Designing a minibinder against serine/threonine protein phosphatase 1

A phenylalanine near the C-terminus of serine/threonine protein phosphatase 1 from Chitinimonas offers a binder both an aromatic ring to lie against and a strand backbone to pair with. This phosphatase is the target of the 75-residue minibinder examined here.

Target sequence: MSESSSVRPRIAFLPRNEKGRDFVVGDLHGCRRDLEVLLVAAGFDPRRGDRLFATGDLVDRGPDAMGCLNLLRQPWFYSVLGNHEQMLLDAMGGDDAAIALSVANGGEWALGRILKRDPALQAAAQVLARLPHVLVVGPGTPERFNLVHAALLQAPAGKQLYRDADLDARLANADDKVVERLIWNRTLADEAAEAALRHPVPSWTEGLSITYCGHNPVPYPIIFNSHCHIDTGAGYEGNVDVNRQDSGAPMRLTLAEHHGGDPIFYTR

Starting binder sequence: MEVSKKDYIDEETGFRIIDVDDLDDDEESVFDDPSFDDDFSFDDFLESFDEEYRSSAEAFFEKYGDKLDLPAYLR

A model of the two together, with the target as the first chain:
């Protein structure tokens, strides 16, 4: 059961990194080992001030959901809320439909823990319930980036995107469906993947800094209307589909090393 | 550290891509910390998390506060 009386999106702000580098990882879905491999390859070192940000969907499908949740204990790790975390929270409320939805989407790993009221899962859930829907890093600097699970889409049918100024105002004028779009929207990623088949060159929206997002697997990293889609299908098997057709690109985990320009991408 | 990887520029996107195969030896990682697998503690963890986000929001507010309408609980 979610807290439906609160329709306000949670927006959190962090200063730019003055000590080390910032990295962003796509949907983890329990793939802790793959993340370890990528972090080693990138020379990730929190002792030097490196920080890791996740697009959400830490749990479900892959082999080590609790290991990915343990990242939330680390002072160098930040995440936005993904739809799989929301489904987990709803299932923990005990509603049969919520439990069924979670299991249908790879959440069966949690069932025994939910039924037994596992203390570690309950503690993790309290953290998950407070994760931001949008994270803004380095506002007012050239290194600014934003992080959202799905998309900064103002309306379900349009192409209007929230901009940096809207995020800095904490989406004050957003309607009561904004949280749903922030974590469940698939239409922007679908459009991005189709556009990339014709013209894979990055595209940008004026007034919107690079915004890392996940949720809908894409065959490779795509920057479309300032959204950097880095969910490349970790936790799934086979190849990524585009427009319900096999793209030939295997499901992978992607880690982005953030810079003021195009990121460097590590994949596995 | 020895890494099996391919570092290249993707011709179509222009992105620098590093394909990483395997690191499976005795490579040090952030996951080697024995405390990483400790169980969550409701009180300790929530307090630490709130301080991190609050401190970050306060730093942002000091820089941009007069340009933004911050919720009262962040002031």
């Amino acid at each position: 059961m979610s807290e439906s009386s609160s329709v306000r999106p949670r927006i959190a702000f962090l200063p730019r990194n003055e000590k080390g580098r910032d990295f962003v990882v796509g949907d983890l879905h329990g793939c802790r080992r793959d993340l370890e491999v990528l972090l080693v390859a990138a020379g990730f070192d929190p002792r030097r001030g490196d920080r890791l940000f996740a697009t959400g969907d830490l749990v479900d499908r892959g082999p080590d959901a609790m290991g990915c949740l343990n990242l939330l204990r680390q002072p160098w790790f930040y995440s936005v809320l993904g739809n799989h975390e929301q489904m987990l929270l709803d299932a923990m409320g005990g509603d049969d439909a919520a439990i069924a939805l979670s299991v249908a989407n790879g959440g069966e790993w949690a069932l025994g823990r939910i039924l037994k009221r596992d203390p570690a899962l309950q503690a993790a859930a309290q953290v998950l319930a407070r994760l931001p829907h949008v994270l803004v890093v380095g506002p007012g600097t050239p290194e600014r980036f934003n992080l959202v699970h799905a998309a900064l889409l103002q309306a379900p049918a349009g192409k209007q995107l929230y901009r940096d100024a809207d995020l800095d105002a904490r989406l004050a004028n957003a309607d009561d469906k904004v949280v749903e779009r922030l974590i469940w929207n698939r239409t922007l990623a679908d459009e991005a993947a189709e556009a990339a088949l014709r013209h894979p060159v990055p595209s940008w929206t004026e007034g919107l800094s690079i915004t890392y997002c996940g949720h809908n697997p894409v065959p490779y990293p795509i920057i479309f209307n300032s959204h950097c889609h880095i969910d490349t299908g970790a936790g799934y098997e086979g190849n990524v589909d585009v427009n319900r057709q096999d793209s030939g690109a295997p499901m992978r985990l992607t880690l982005a090393e953030h810079h003021g320009g195009d990121p460097i991408f590590y994949t596995r | 550290m020895e890494v099996s990887k391919k570092d290249y520029i993707d011709e179509e996107t222009g992105f620098r891509i590093i394909d990483v195969d395997d690191l499976d030896d005795d490579e040090e990682s952030v996951f080697d910390d024995p405390s990483f697998d400790d169980d969550f503690s409701f009180d300790d963890f929530l307090e630490s998390f709130d301080e991190e986000y609050r401190s970050s929001a306060e730093a942002f507010f000091e820089k941009y506060g007069d340009k933004l309408d911050l919720p009262a609980y962040l002031r």

All structures and binding outcomes below are computed predictions, not measurements.

That phenylalanine is target Phe265. In the starting design, the binder's second strand pairs with its backbone and that of target Thr267, while a long binder loop runs across the target's helices. Each design applies mutations to the reference, meaning the best binder so far.

1. S29K with L74Y lowers predicted binding. In the reference, binder loop residue Ser29 hydrogen-bonds to target Glu36, and binder Leu74 makes no lasting contact. The variant cannot be placed reliably on the target, so contacts cannot explain the loss, and neither mutation can be blamed alone. The starting design remains the reference.

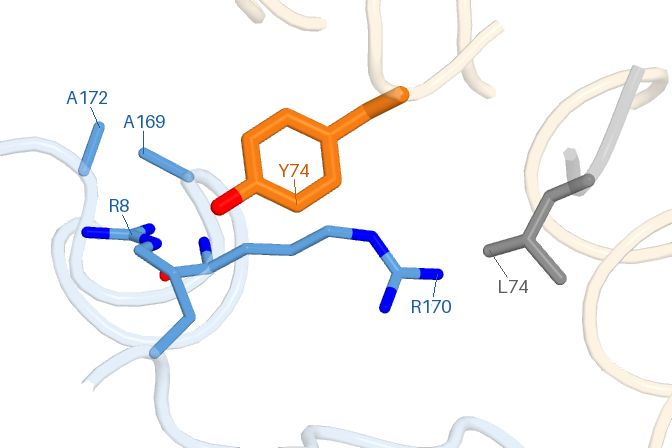
L74Y, overlaid on the earlier design's pose, is shown with the old side chain in gray, the new one in orange, and target Arg8, Ala169, Arg170 and Ala172 in blue. Only one of the repeated predictions is pictured each time, with dashes for its possible hydrogen bonds; the description keeps to bonds found in a majority of the models.

2. Relative to the reference, F49R strengthens the modelled association. Phe49, in the binder's helix, has no stable partner, whereas arginine hydrogen-bonds to the backbone of target Pro75 and Phe77 and lies against target Tyr78. The likely advantage is that its guanidinium group can donate hydrogen bonds to backbone carbonyls, which a phenyl ring cannot. The binder also shifts, bringing its Leu46 to target Arg130 and its Glu52 and Tyr53 to target Leu14. F49R is carried forward.

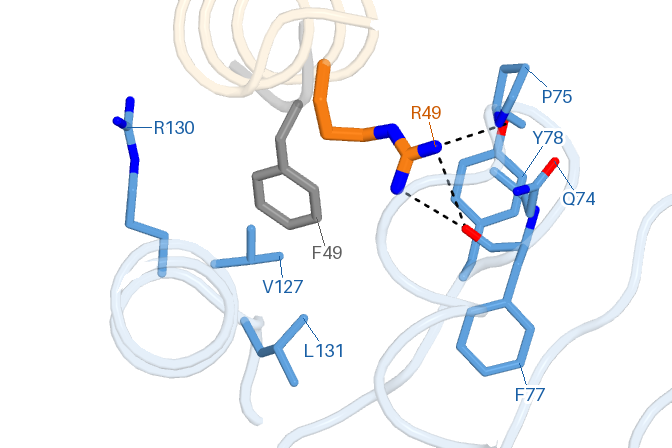
F49R is shown with target residues including Pro75, Phe77, Tyr78 and Arg130.

3. The variant with D19E and D22Q gains predicted affinity. Both mutations lie in the binder's second strand. Position 19 trades a salt bridge with target Arg252 for contact with target Thr267. Binder Asp22 only grazes target Val37 and Arg268, while glutamine settles against that valine, perhaps because a longer, uncharged side chain better suits a nonpolar neighbor. Binder Met1 and Lys5 also reach this target helix, although binder Leu23 leaves it. The mutations' separate effects are unknown, and both are carried forward.

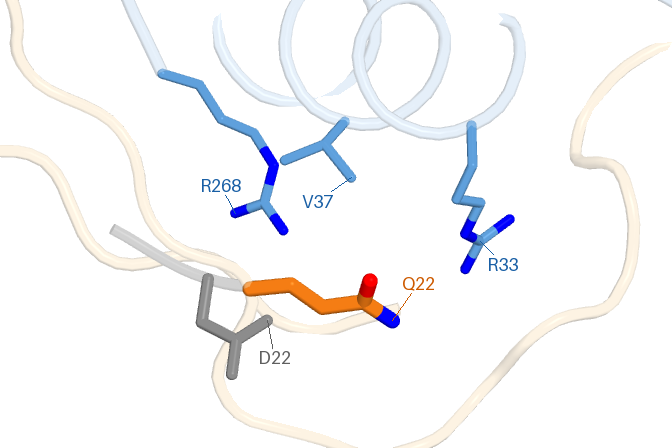
D22Q is shown with target Arg33, Val37 and Arg268.

4. With F40M, predicted binding stays about the same. Binder loop residue Phe40 touches target Arg73, Ala123 and Val127, whereas methionine makes only a backbone hydrogen bond to that arginine. The ring appears dispensable, though rearranged contacts at binder Gln22 and Phe31 may compensate. The reference keeps Phe40.

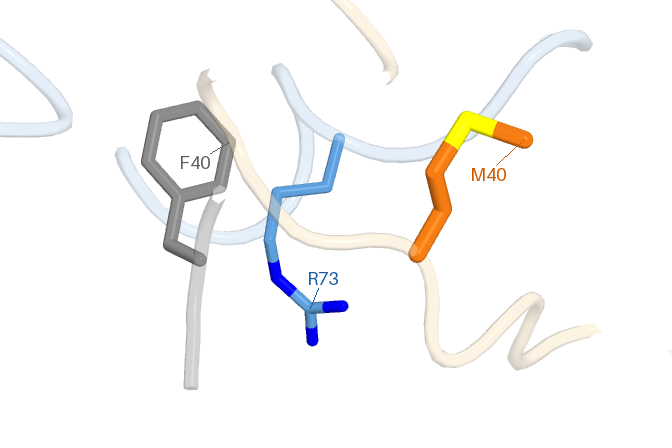
F40M is shown beside target Arg73, with the old binder overlaid on the new pose.

5. Compared with the reference, F45K weakens the computed association. Phe45 projects from the binder's helix onto target Leu72, Arg73 and Val127. Lysine stays against the arginine and hydrogen-bonds to its backbone, but loses the leucine and valine. The new bond probably cannot repay the lost hydrophobic contact, especially with a positive charge placed near another. The mutation is dropped.

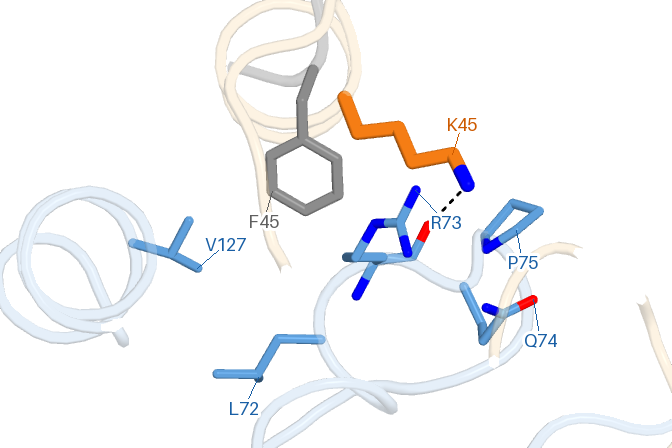
F45K is shown with target residues including Leu72, Arg73 and Val127.

6. The F42L variant gains modelled affinity. In the reference, Phe42 of the binder's helix contacts target Gln126, while leucine reaches target Ala123 as well. Nearby, binder Ser35 meets target Asn70, and binder Asp38 forms a salt bridge with target Arg73. A less bulky aliphatic side chain may let the helix and preceding loop seat more comfortably. F42L joins the reference.

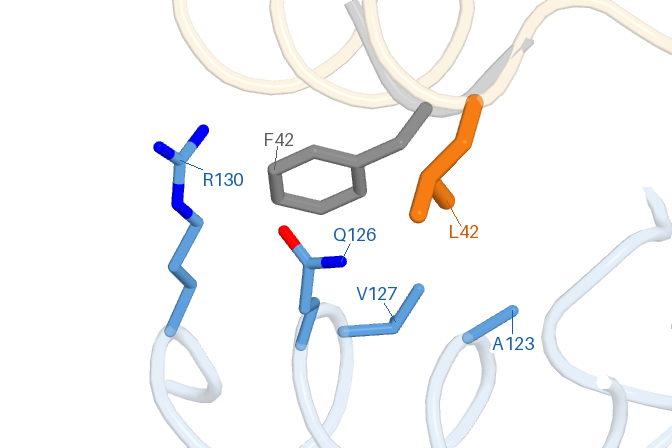
F42L is shown with target Ala123, Gln126, Val127 and Arg130.

7. L46M leaves expected binding essentially where it is. In this position of the binder's helix, leucine and methionine both rest against target Gln126, Val127 and Arg130. Their similar size and nonpolar character probably make them interchangeable here. The reference keeps Leu46.

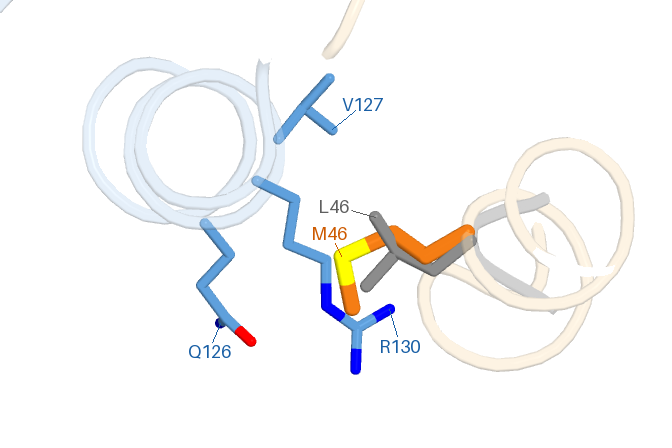
L46M is shown with target Gln126, Val127 and Arg130.

8. Relative to the reference, L42M does not appreciably alter the predicted association. Methionine retains leucine's contact with target Ala123 but loses target Gln126. Together with design 6, this suggests that binder position 42 prefers an aliphatic chain to a phenyl ring without demanding one exact shape. Leucine stays.

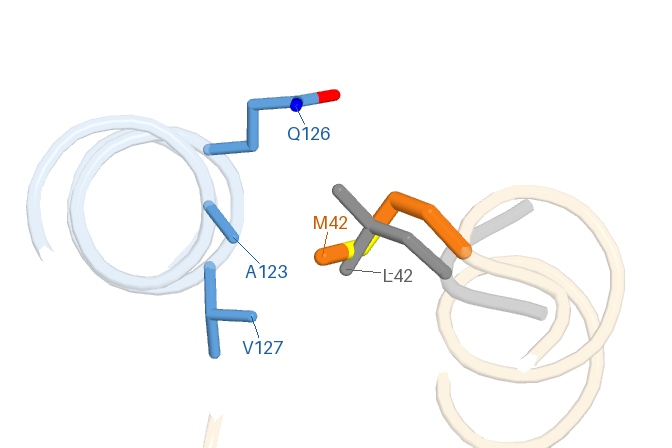
L42M is shown with target Ala123, Gln126 and Val127.

9. The D26W variant roughly keeps its computed affinity. Binder Asp26 sits in a loop at the fringe of target Arg33, and tryptophan makes equally marginal contact. A large ring presumably adds little where it finds no surface to cover. The reference is unchanged.

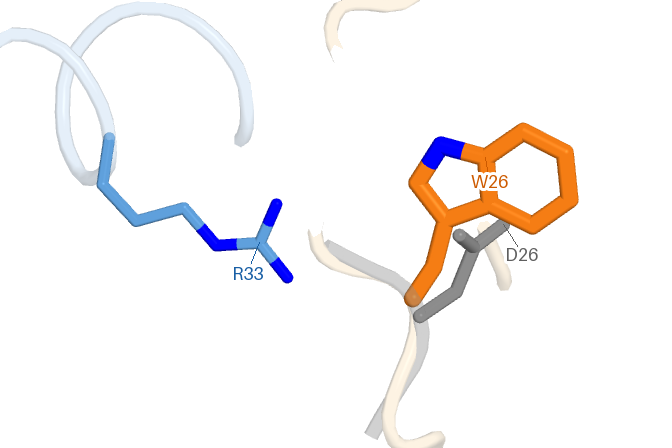
D26W is shown beside target Arg33.

10. With V20Q and Y64L, predicted binding falls sharply. Val20, on the binder's second strand, nestles among target Leu38, Ala41 and Tyr266. Glutamine preserves the backbone pairing with target Thr267 and touches target Val37 and Ala41, but leaves the leucine and tyrosine. In the binder's helix, Tyr64 lies against target Gly140 and hydrogen-bonds to its backbone, whereas leucine finds no lasting partner. A polar amide in a hydrophobic patch and a missing hydroxyl are both plausible causes, and this design cannot separate them. Neither mutation is kept.

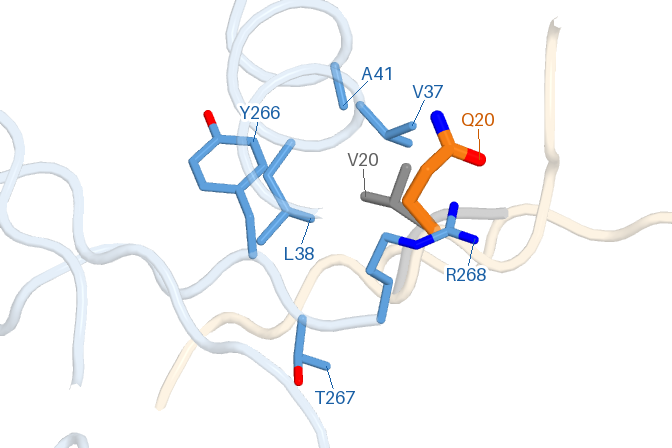
V20Q is shown with target residues including Val37, Leu38, Ala41, Tyr266 and Thr267.

11. Against the reference, E12G with Y53A weakens the modelled association. Binder loop residue Glu12 rests on target Pro200, which glycine only brushes. Tyr53 of the binder's helix spans target Ala12, Leu14, Tyr78 and Leu135, and alanine loses all of these contacts. Uncovering that hydrophobic patch is a likely cost, although a more flexible glycine loop could also contribute. Both mutations are discarded.

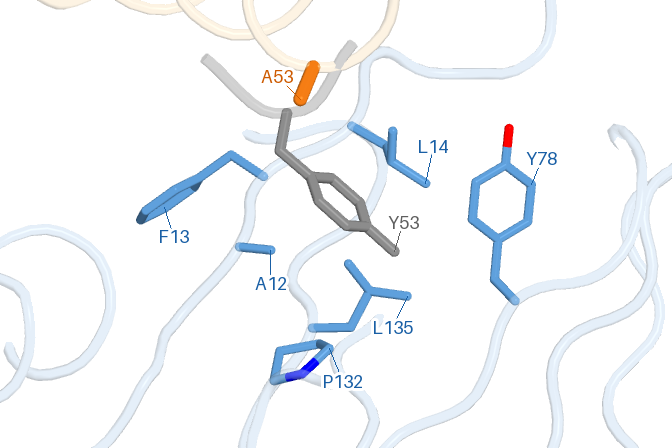
Y53A is shown with target residues including Ala12, Leu14, Tyr78 and Leu135.

12. The variant with R49Y and E52V suffers a large loss of predicted affinity. Tyrosine at binder position 49, like the earlier phenylalanine, makes no stable contact, forfeiting arginine's hydrogen bonds to target Pro75 and Phe77. A helical turn away, valine still touches target Tyr78 but lacks glutamate's hydrogen bond to it and its contact with target Leu14. The binder also shifts. The result fits the value of arginine inferred from design 2, though E52V may share responsibility. The reference stands.

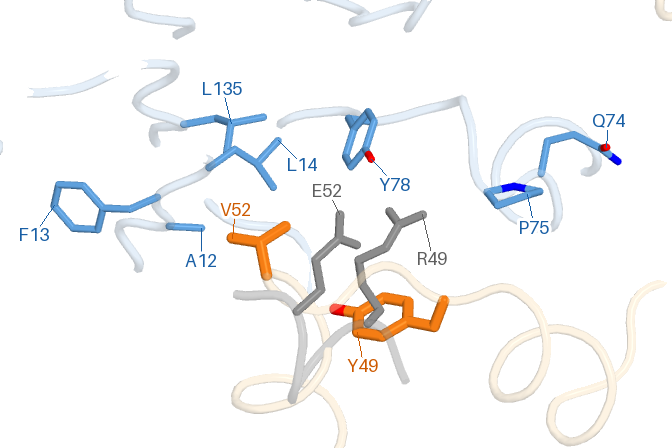
R49Y and E52V are shown with target residues including Leu14, Pro75 and Tyr78.

13. With K5L, computed binding holds about level. Lys5, on the binder's first strand, touches target Ala41 and hydrogen-bonds to its backbone, while leucine scarcely reaches it. That bond seems to contribute little, perhaps because water can replace it. The mutation is not adopted.

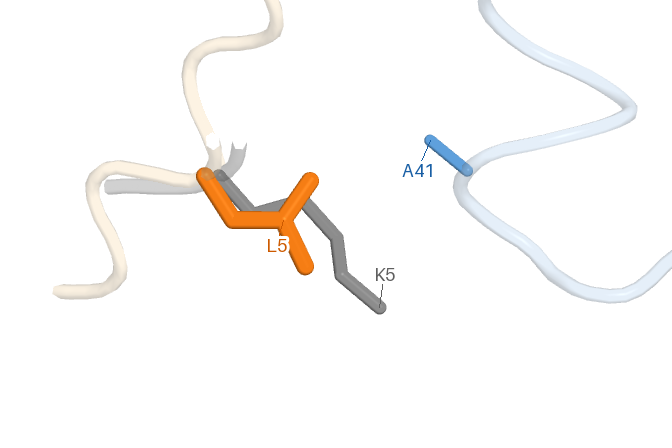
K5L is shown beside target Ala41.

14. Relative to the reference, F61Y leaves the expected association much the same. Phe61 of the binder's helix contacts target Phe13, Asp168 and Arg170. Tyrosine stays against the phenylalanine and hydrogen-bonds to the arginine and to the aspartate's backbone. These bonds may merely offset the cost of removing water from the hydroxyl. The reference keeps Phe61.

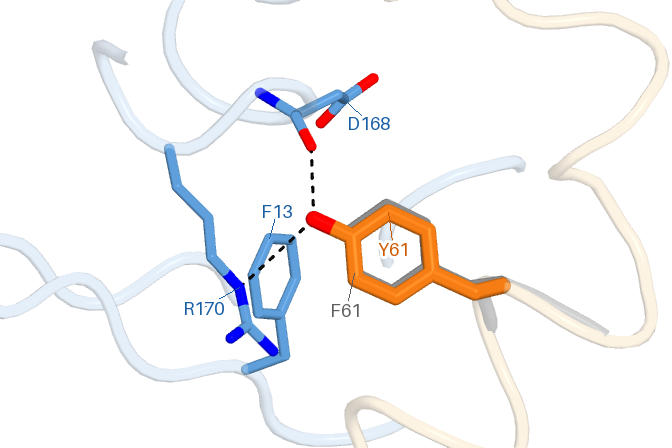
F61Y is shown with target Phe13, Asp168 and Arg170.

15. The variant with F61I and Y73T approximately keeps its modelled affinity. Isoleucine gives up the ring's contacts with target Phe13, Asp168 and Arg170. In the binder's terminal loop, threonine loses tyrosine's faint contact with target Asp166 and Asn173. The lost contacts carry no evident penalty, which, alongside design 14, suggests that binder position 61 is tolerant. Neither mutation is retained.

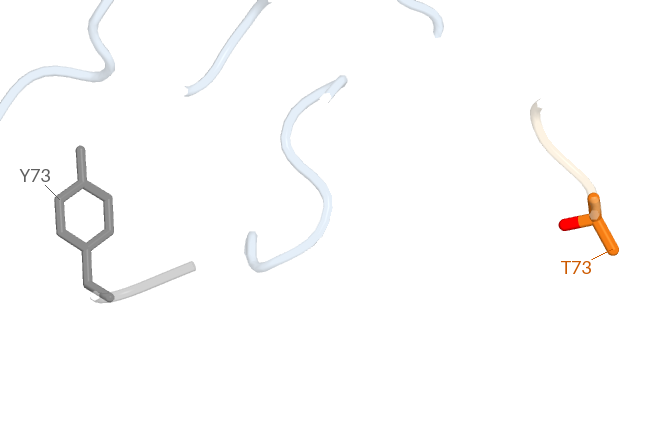
Y73T is shown with the old binder overlaid on the new pose and no target residue near enough to draw.

16. With E27D, predicted binding stays put. Glutamate and aspartate in this binder loop position both merely skim target Arg33. Shortening the side chain preserves its charge and apparently disturbs nothing important. The reference is unchanged.

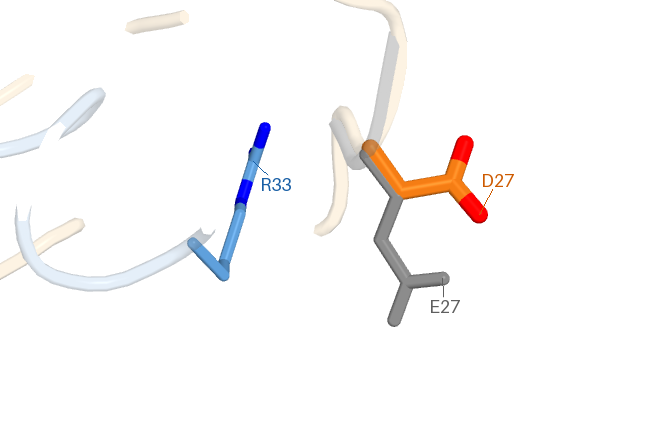
E27D is shown beside target Arg33.

The best binder overall is design 6, which carries D19E, D22Q, F42L and F49R. It is predicted to bind far better than the starting design, and its interface is modelled with confidence.

Final binder sequence: MEVSKKDYIDEETGFRIIEVDQLDDDEESVFDDPSFDDDFSLDDFLESRDEEYRSSAEAFFEKYGDKLDLPAYLR

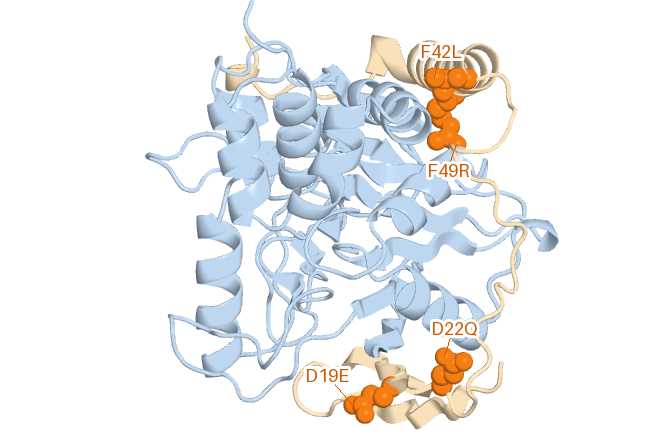
The final complex is shown with the target in pale blue, the binder in pale orange, and side chains that differ from the start as orange spheres.

Against this target, the predictions favor a binder strand paired with target Phe265 and Thr267 and furnished with hydrophobic side chains, here binder Phe15, Ile17, Ile18 and Val20. Binder Glu19 and Gln22 are favored as a pair over aspartates. In the long loop, binder Phe31 and Phe36 cover nonpolar target surface, although no design tests them.

Along the binder's helix, the predictions favor leucine or methionine at positions 42 and 46, phenylalanine over lysine at 45, and arginine at 49 to reach the backbone of target Pro75 and Phe77. Evidence from paired mutations also supports keeping binder Val20 nonpolar, Tyr53 large and aromatic, and Glu52 and Tyr64 able to hydrogen-bond. The changes to avoid are those that put polar groups on the main hydrophobic patches, leave those patches uncovered, or replace binder Arg49 with an aromatic residue. The mutations tried at binder positions 5, 26, 27, 40, 61 and 73 make little difference to predicted binding.